Nanobody edits against Arabidopsis cysteine-rich repeat secretory protein 35

The surface in question is a set of strands and their neighbouring loops, a mix of aromatic, aliphatic and polar side chains. It belongs to a Gnk2-homologous domain of putative cysteine-rich repeat secretory protein 35 from Arabidopsis thaliana. All structures and effects on binding here are evaluated by computer, and none is measured.

Target sequence: FKNTFSMHNPNNVSSEPGSFDKMTRDFLYKLVQKASYPTVVEHQSTYYAAGEKKLGKRKLYAMMQCASDILQCKVCLEWCIRELPKCCDGKQGGRILGMSCNLRYELYPF

Starting nanobody (VHH): QVQLQESGGGLVQPGGSLRLSCAASGTGFRLLLMGWYRQAPGKERELVASILFPDRTKYAESVEGRFTISRDNVKNTLYLQMNSLKPEDTAMYYCRDEFRESWGQGTQVTVSS

Structure prediction before any mutation:
């Protein structure tokens, strides 16, 4: 289903945007593994991961989460990653907000 | 859509304290990244503090040591404890759901003698 909101950082990647997009998606897929394993905090399951990846002189920062009552967090977050090309290819940041999961990446810490 | 409602602003003397609240409603989705922003007249909104569930916080340099962000997950409420207030803290204060970019209506804080 349904992408309830997506938004891109207005700044373009200046060189090799296809390579950047691939490295970004590869990194996000690795974060899905961490986010899809819940941690119980205050008696509630928490599906969350954050990370950073060095890309030459710059760093990619990303966060992702699922709702605490989600049935299949990994599937939801992988869907979010597949939505990125529709809004965000070649952009220095992007955000997908689904009903049960979301993710965001930027070239600055947020 | 999440709905955010701030309260707790007011007039206070320099050196005083206020506690702002932001009640969140209208969503079954857990809000994990929240922030407090402020906007003084003629200035841009600036981030004051943010909290990533459960307790990872960040603060603007101008308020570090004086302000404390916190949350109550049972009440689904975000707080900003403001101590040692200064005239330059005078602003409209807003809470924000950072992932959804949803804003509250704001609450005015005025610090003057």
């Amino acid at each position: 289903f349904k992408n309830t909101f997506s938004m891109h950082n207005p700044n373009n990647v200046s060189s090799e945007p296809g390579s950047f997009d691939k490295m970004t998606r590869d990194f996000l897929y690795k974060l899905v593994q961490k986010a899809s394993y819940p941690t119980v905090v205050e008696h509630q399951s928490t599906y969350y991961a954050a990370g950073e990846k060095k890309l030459g002189k710059r760093k990619l920062y990303a966060m992702m989460q699922c709702a605490s009552d989600i049935l299949q967090c990994k599937v939801c977050l992988e869907w979010c990653i597949r939505e990125l090309p529709k809004c965000c290819d070649g952009k220095q940041g992007g955000r997908i907000l689904g009903m049960s999961c979301n993710l965001r990446y930027e070239l600055y810490p947020f | 859509q999440v709905q955010l409602q701030e309260s707790g602003g007011g007039l206070v003397q320099p050196g005083g304290s206020l506690r702002l609240s932001c009640a969140a409603s209208g969503t079954g989705f857990r809000l994990l990244l929240m922030g407090w922003y402020r906007q003084a007249p003629g200035k841009e909104r600036e981030l004051v503090a943010s909290i990533l569930f459960p307790d990872r916080t960040k603060y603007a340099e101008s308020v570090e040591g004086r302000f404390t962000i916190s949350r109550d997950n049972v009440k689904n409420t975000l707080y900003l404890q403001m101590n040692s207030l200064k005239p330059e803290d005078t602003a409209m204060y807003y809470c924000r759901d950072e992932f959804r970019e949803s804003w509250g209506q704001g609450t005015q804080v005025t610090v003057s003698s």

Positions are counted straight along each chain, with no antibody numbering scheme. In each round a script edits the binder, and the variant is compared with the template, the best design so far.

Round 1. Problem: The edit is G to K at position 28, in CDR1. The starting design has no reliable placement on the target, so the glycine has no known partners. What does a long, charged side chain do here? Solution: The edit is predicted to be beneficial, and the variant becomes the template. K28 rests against target A67 and hydrogen bonds to the backbone of target M99, which may give CDR1 a foothold on these loops.

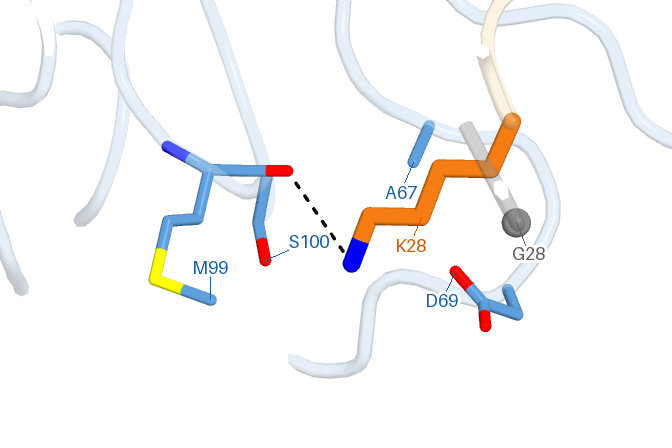
G to K at position 28 beside target A67, D69, M99 and S100, with the old side chain gray, the new one orange and target residues blue. These views use one predicted model apiece and draw its polar contacts as dashes; some don't hold up in repeat predictions, and the text doesn't count them.

Round 2. Problem: Binder L32, in CDR1, lies against target Y48 and Q65. What follows from L to N at position 32? Solution: The variant underperforms badly in silico and can no longer be placed with confidence. Asparagine is similar in size but polar, so it probably makes a poor cover for the tyrosine ring.

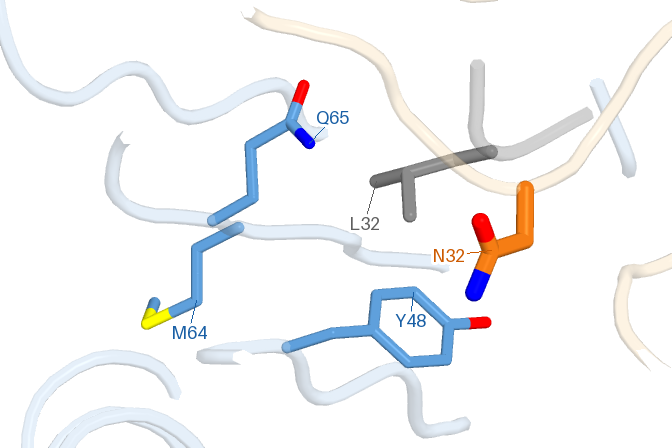
L to N at position 32, overlaid on the earlier pose, with target Y48, M64 and Q65.

Round 3. Problem: In CDR2, binder L52 touches target M63. How does L to R at position 52 fare? Solution: It outperforms the template in silico and is carried forward. R52 keeps the M63 contact and adds a hydrogen bond to the backbone of target F110, plausibly because arginine offers both a nonpolar stem and a donor tip. Binder R30 and N73 gain hydrogen bonds to the target's Q44 backbone and E42, respectively, while K28 leaves A67.

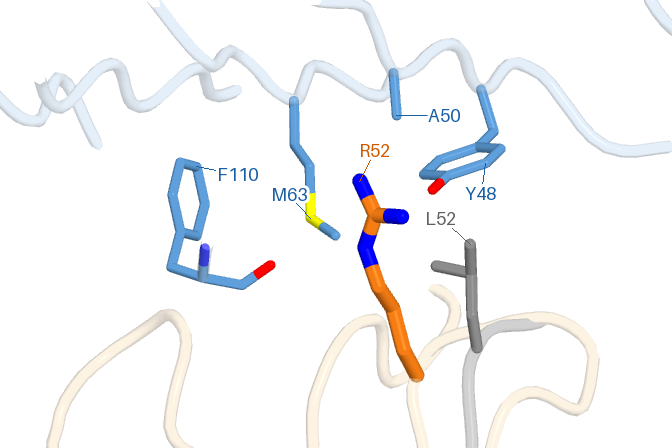
L to R at position 52, with target Y48, A50, M63 and F110.

Round 4. Problem: Take L to I at position 32 with F to N at position 53, in CDR2. The leucine contacts target Y48, M63 and Q65, and the phenylalanine covers V41, T46 and Y48. What is the joint effect? Solution: The pair is predicted to be deleterious. I32 keeps Y48 and M63, but N53 only grazes Y48, and binder K28 loses a salt bridge to target D69. Giving up the ring's coverage without a replacement may be the cost, though the edits are not separated.

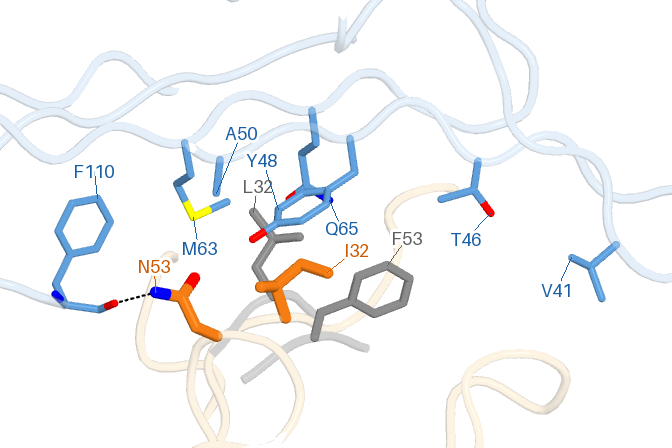
L to I at position 32 and F to N at position 53, with target V41, T46, Y48, M63 and Q65.

Round 5. Problem: Binder F99, in CDR3, spreads across target M63, L97, N102, L103, R104 and F110, and its backbone hydrogen bonds to R104. What happens with F to I at position 99? Solution: The edit is predicted to be neutral, and the template stays. I99 retains only M63 and makes a backbone hydrogen bond to target R95. New bonds from binder R52 to target Y48 and from the K28 backbone to target S68 may compensate. A long list of contacts need not make a residue essential.

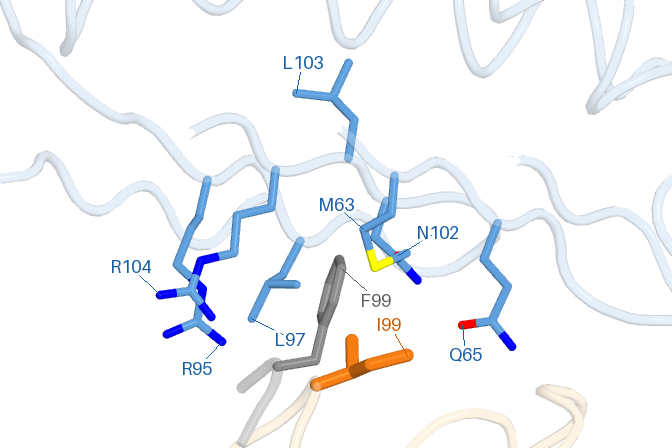
F to I at position 99, with target M63, R95, L97, N102 and R104.

Round 6. Problem: Now L to I at position 32 accompanies F to I at position 99. The old residues share target M63, with L32 also on Y48 and Q65, and F99 reaching L97, N102 to R104, and F110. How do two isoleucines compare? Solution: In silico the variant is about level with the template, which is retained. I32 touches Y48 and Q65, and I99 touches M63, while binder R30 loses hydrogen bonds to target V41, Q44 and T46. Set beside round 5, this suggests that either nonpolar isomer can serve at position 32.

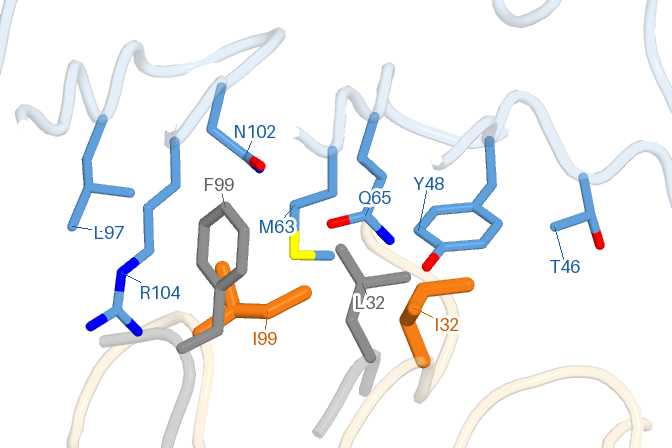
F to I at position 99 and L to I at position 32, with target Y48, M63, Q65, L97 and R104.

Round 7. Problem: This round combines R to T at position 30, in CDR1, with L to I at position 32, F to N at position 53 and F to I at position 99. R30 hydrogen bonds to target T46, to the V41 and Q44 backbones and, through its own backbone, to Q65. L32 and F53 share target Y48, and F99 covers the patch around L97. What do the four do together? Solution: The combination is predicted to be beneficial, and all four enter the template. The binder shifts its position. T30 nestles against T46 and hydrogen bonds to it, keeping the Q65 bond, while I32 sits on Y48 and I99 on M63. N53 hydrogen bonds to Y48 and pairs backbone to backbone with target F110. Binder V74, in the framework, meets target V41 and E42, while R52 leaves M63. The shift may give N53 partners it lacks in round 4, but no single edit can take the credit.

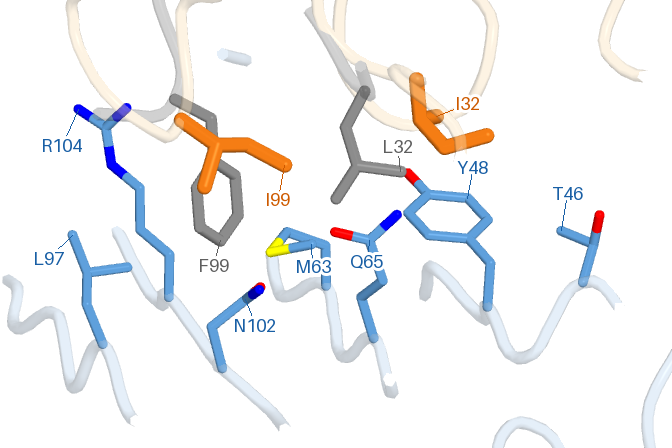
F to I at position 99 and L to I at position 32, two of this round's edits, with target T46, Y48, M63, Q65 and L97.

Round 8. Problem: The edits are I to L at position 32, L to D at position 33, N to L at position 53 and R to K at position 100. I32 touches target Y48, L33 in CDR1 touches F110, N53 bonds to both, and R100 in CDR3 hydrogen bonds to Q65. Where does this leave the design? Solution: It is predicted to be strongly deleterious, with no trustworthy binding mode. A charge beside F110 and the removal of the asparagine are both plausible causes.

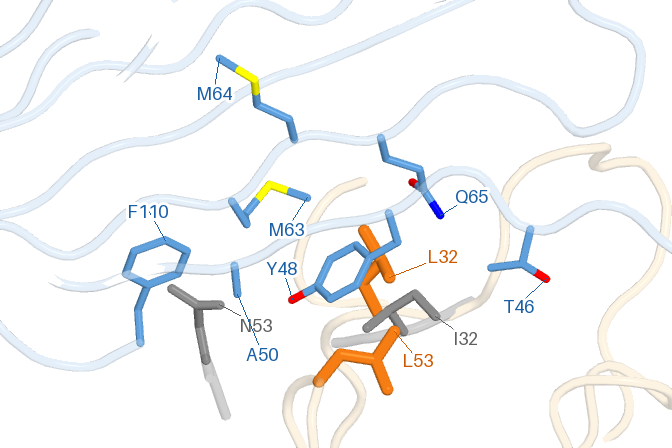
N to L at position 53 and I to L at position 32, overlaid on the earlier pose, with target Y48, A50, M63, Q65 and F110.

Round 9. Problem: Binder N53 hydrogen bonds to target Y48 and F110. What does N to L at position 53 do alone? Solution: The variant underperforms in silico. L53 merely brushes target T46 and Y48, and binder V74 loses target V41. Leucine's side chain cannot hydrogen bond, so in this arrangement the amide appears more useful than extra nonpolar surface.

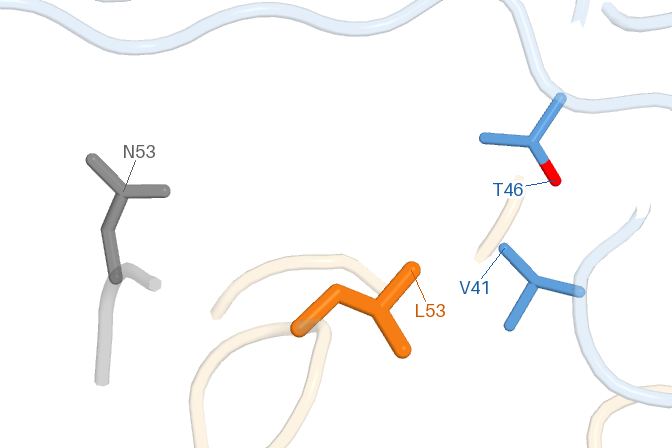
N to L at position 53, with the earlier binder overlaid on the new pose, beside target V41 and T46.

Round 10. Problem: Binder L33 leans on target F110, and binder I99 on target M63. What comes of L to S at position 33 with I to T at position 99? Solution: Together they are predicted to be deleterious. S33 has no consistent partner, and T99 only skims target R95, L97 and N102. The small polar side chains probably leave F110 and M63 less well covered, though their shares of the loss are unknown.

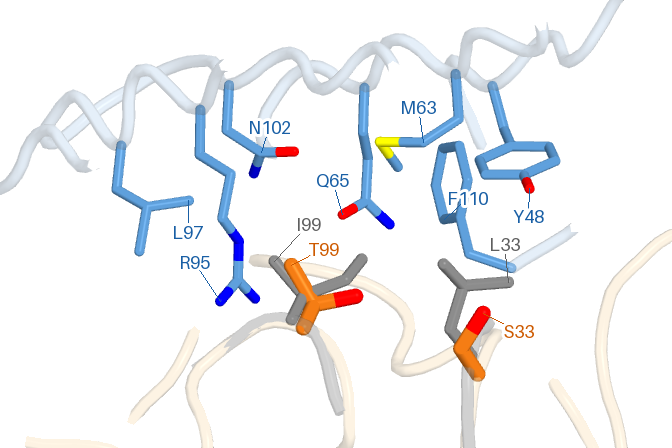
I to T at position 99 and L to S at position 33, with target M63, R95, L97, N102 and F110.

Round 11. Problem: Consider T to R at position 30, I to P at position 32, L to A at position 33 and I to F at position 99. The old residues contact target T46, Y48, F110 and M63, respectively. How does this set compare? Solution: It underperforms by a wide margin in silico. R30 trades T46 for Y48, P32 moves to M63, A33 finds no lasting contact, and F99 meets L97 and R104. Binder R100 also loses its bond to target Q65. R30 and F99 both served in earlier templates, so suspicion falls on the proline and alanine, without proof.

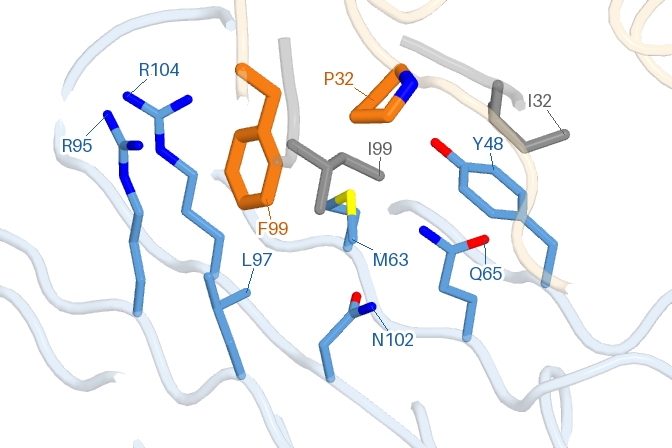
I to F at position 99 and I to P at position 32, with target Y48, M63, Q65, L97 and R104.

Round 12. Problem: The edits are I to S at position 32, L to I at position 33, N to T at position 53 and R to F at position 56. The first three old residues engage target Y48 and F110, while R56, in CDR2, only just reaches P109. What is the result? Solution: The set is predicted to be highly deleterious, and the binder has no dependable placement. A polar residue at position 32 recalls round 2, but any of the four could contribute.

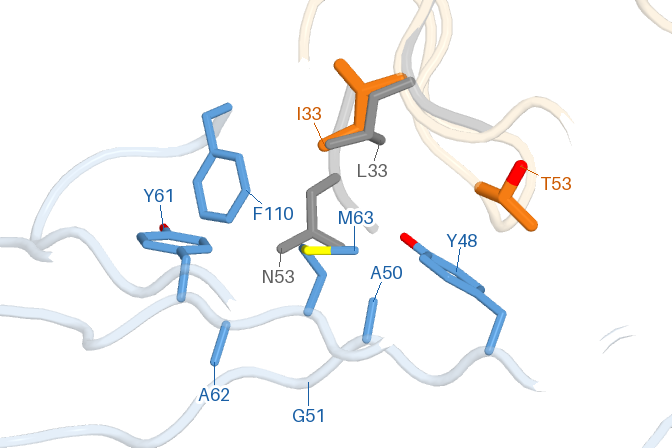
N to T at position 53 and L to I at position 33, overlaid on the earlier pose, with target Y48, A50, M63 and F110.

Round 13. Problem: Binder F29, in CDR1, sits among target Q65, C66, A67, M99, S100 and C101. What does F to Y at position 29 bring? Solution: The edit is predicted to be deleterious. Y29 keeps those contacts except M99, and adds hydrogen bonds to target N102 and the backbones of G98 and C101. The new bonds do not explain the decline. Perhaps the hydroxyl crowds the pocket or is costly to strip of water.

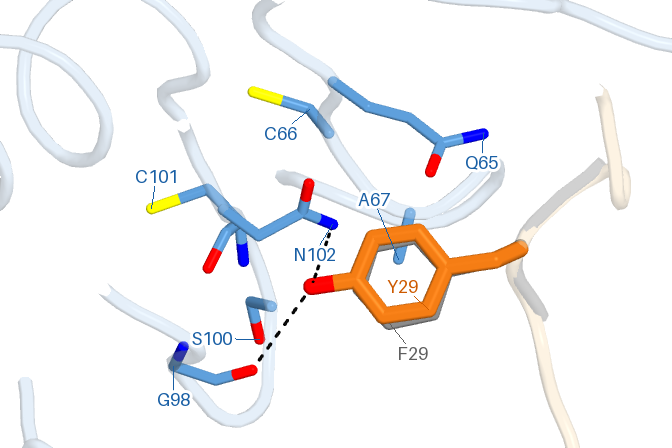
F to Y at position 29, with target Q65, C66, A67, G98, C101 and N102.

Round 14. Problem: The same binder ring lies between target Q65 to A67 and M99 to C101. What about F to I at position 29? Solution: This variant falls far below the template in silico, and its placement becomes uncertain. Isoleucine is nonpolar too, so the pocket seems to need the size and flat shape of phenylalanine.

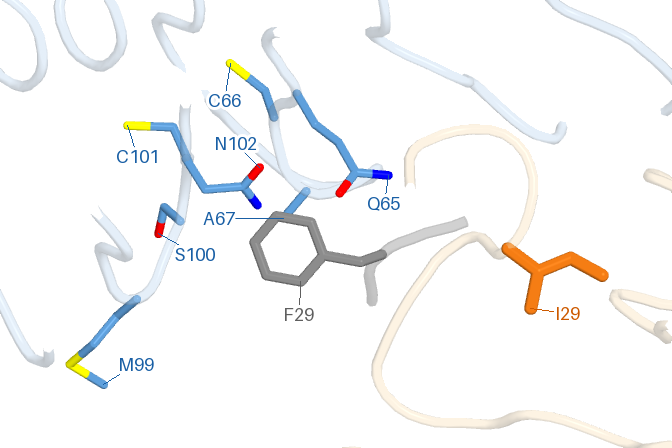
F to I at position 29, overlaid on the earlier pose, with target Q65, C66, A67, M99, S100 and C101.

Round 15. Problem: Take K to Y at position 28, F to D at position 29, I to L at position 32 and R to K at position 100. K28 contacts target S68 and D69, F29 fills its pocket, I32 touches Y48 and R100 bonds to Q65. How do these edits fare? Solution: They are predicted to be severely deleterious, leaving no credible docked arrangement. Given rounds 13 and 14, aspartate in place of the ring is the likeliest cause, though it is not tested alone.

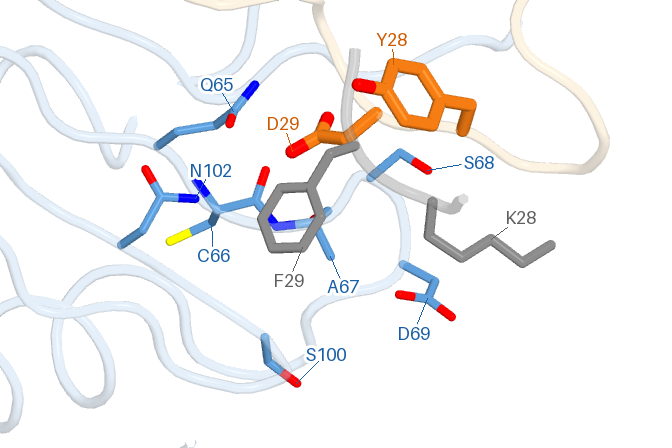
F to D at position 29 and K to Y at position 28, overlaid on the earlier pose, with target Q65, A67, S68, D69 and S100.

Round 16. Problem: Binder D55, in CDR2, has no regular target partner, and binder E98, in CDR3, only grazes target R95. What follows from D to G at position 55 with E to R at position 98? Solution: The variant outperforms the template in silico and replaces it. G55 also stays clear of the target, while R98 hydrogen bonds to R95 through its own backbone. Binder N53 gains a contact with target A50 and another bond to the F110 backbone. The loops may simply settle better, but the contacts do not show which edit is responsible.

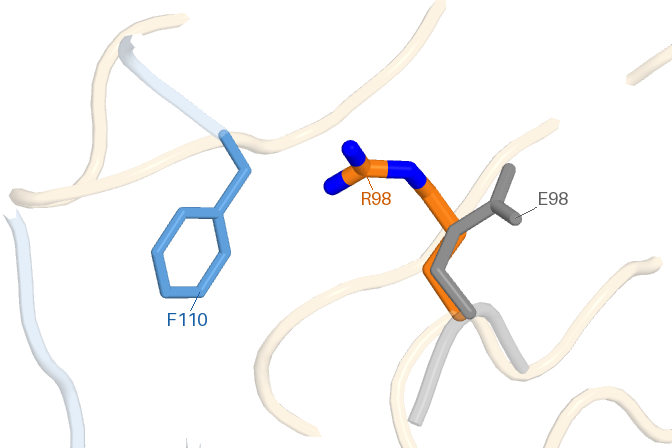
E to R at position 98, with target F110.

Round 17. Problem: In this template, binder F29 still contacts target Q65 to A67 and M99 to C101. What does F to I at position 29 do in the new background? Solution: It is again predicted to be strongly deleterious. The binder adopts a different pose, in which I29 holds no stable contact. This supports the view that the ring anchors the arrangement.

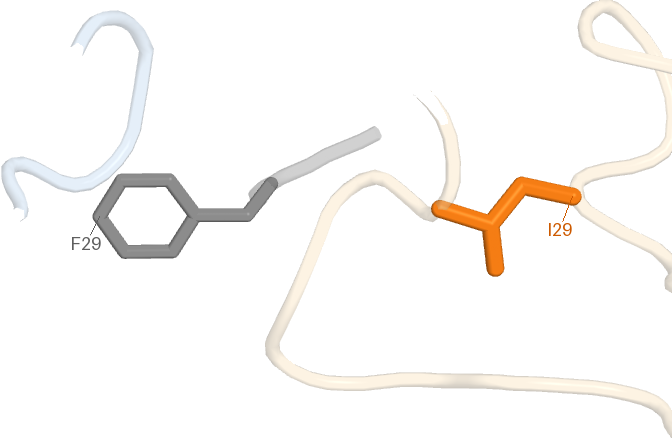
F to I at position 29, with the earlier binder overlaid on the new pose.

The best design is the template from round 16, which far outperforms the start in silico and has a confidently predicted interface. It carries K28, T30, I32, R52, N53, G55, R98 and I99.

Final sequence: QVQLQESGGGLVQPGGSLRLSCAASGTKFTLILMGWYRQAPGKERELVASIRNPGRTKYAESVEGRFTISRDNVKNTLYLQMNSLKPEDTAMYYCRDRIRESWGQGTQVTVSS

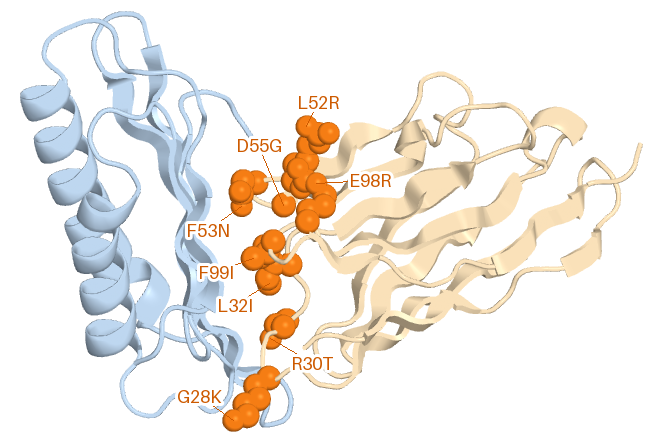
The final complex, with the target pale blue, the binder pale orange and side chains that differ from the start as orange spheres.

What does this target want? Above all, the predictions favor phenylalanine at binder position 29, in the pocket formed by target Q65 to A67 and M99 to C101. Around it they favor lysine at 28, by target S68 and D69, and threonine at 30, on T46. Nonpolar side chains suit binder positions 32, 33 and 99, covering target Y48, F110 and M63, although the evidence for 33 and 99 comes largely from combined edits. In the final pose, asparagine at 53 links Y48 to the F110 backbone. Binder V74 lies on target V41 and E42, R100 bonds to Q65, and the R98 backbone and E101 side chain engage R95.

The predictions argue against tyrosine or isoleucine at 29, a polar side chain at 32, leucine at 53 in this pose, and shrinking the nonpolar residues at 33 and 99 together.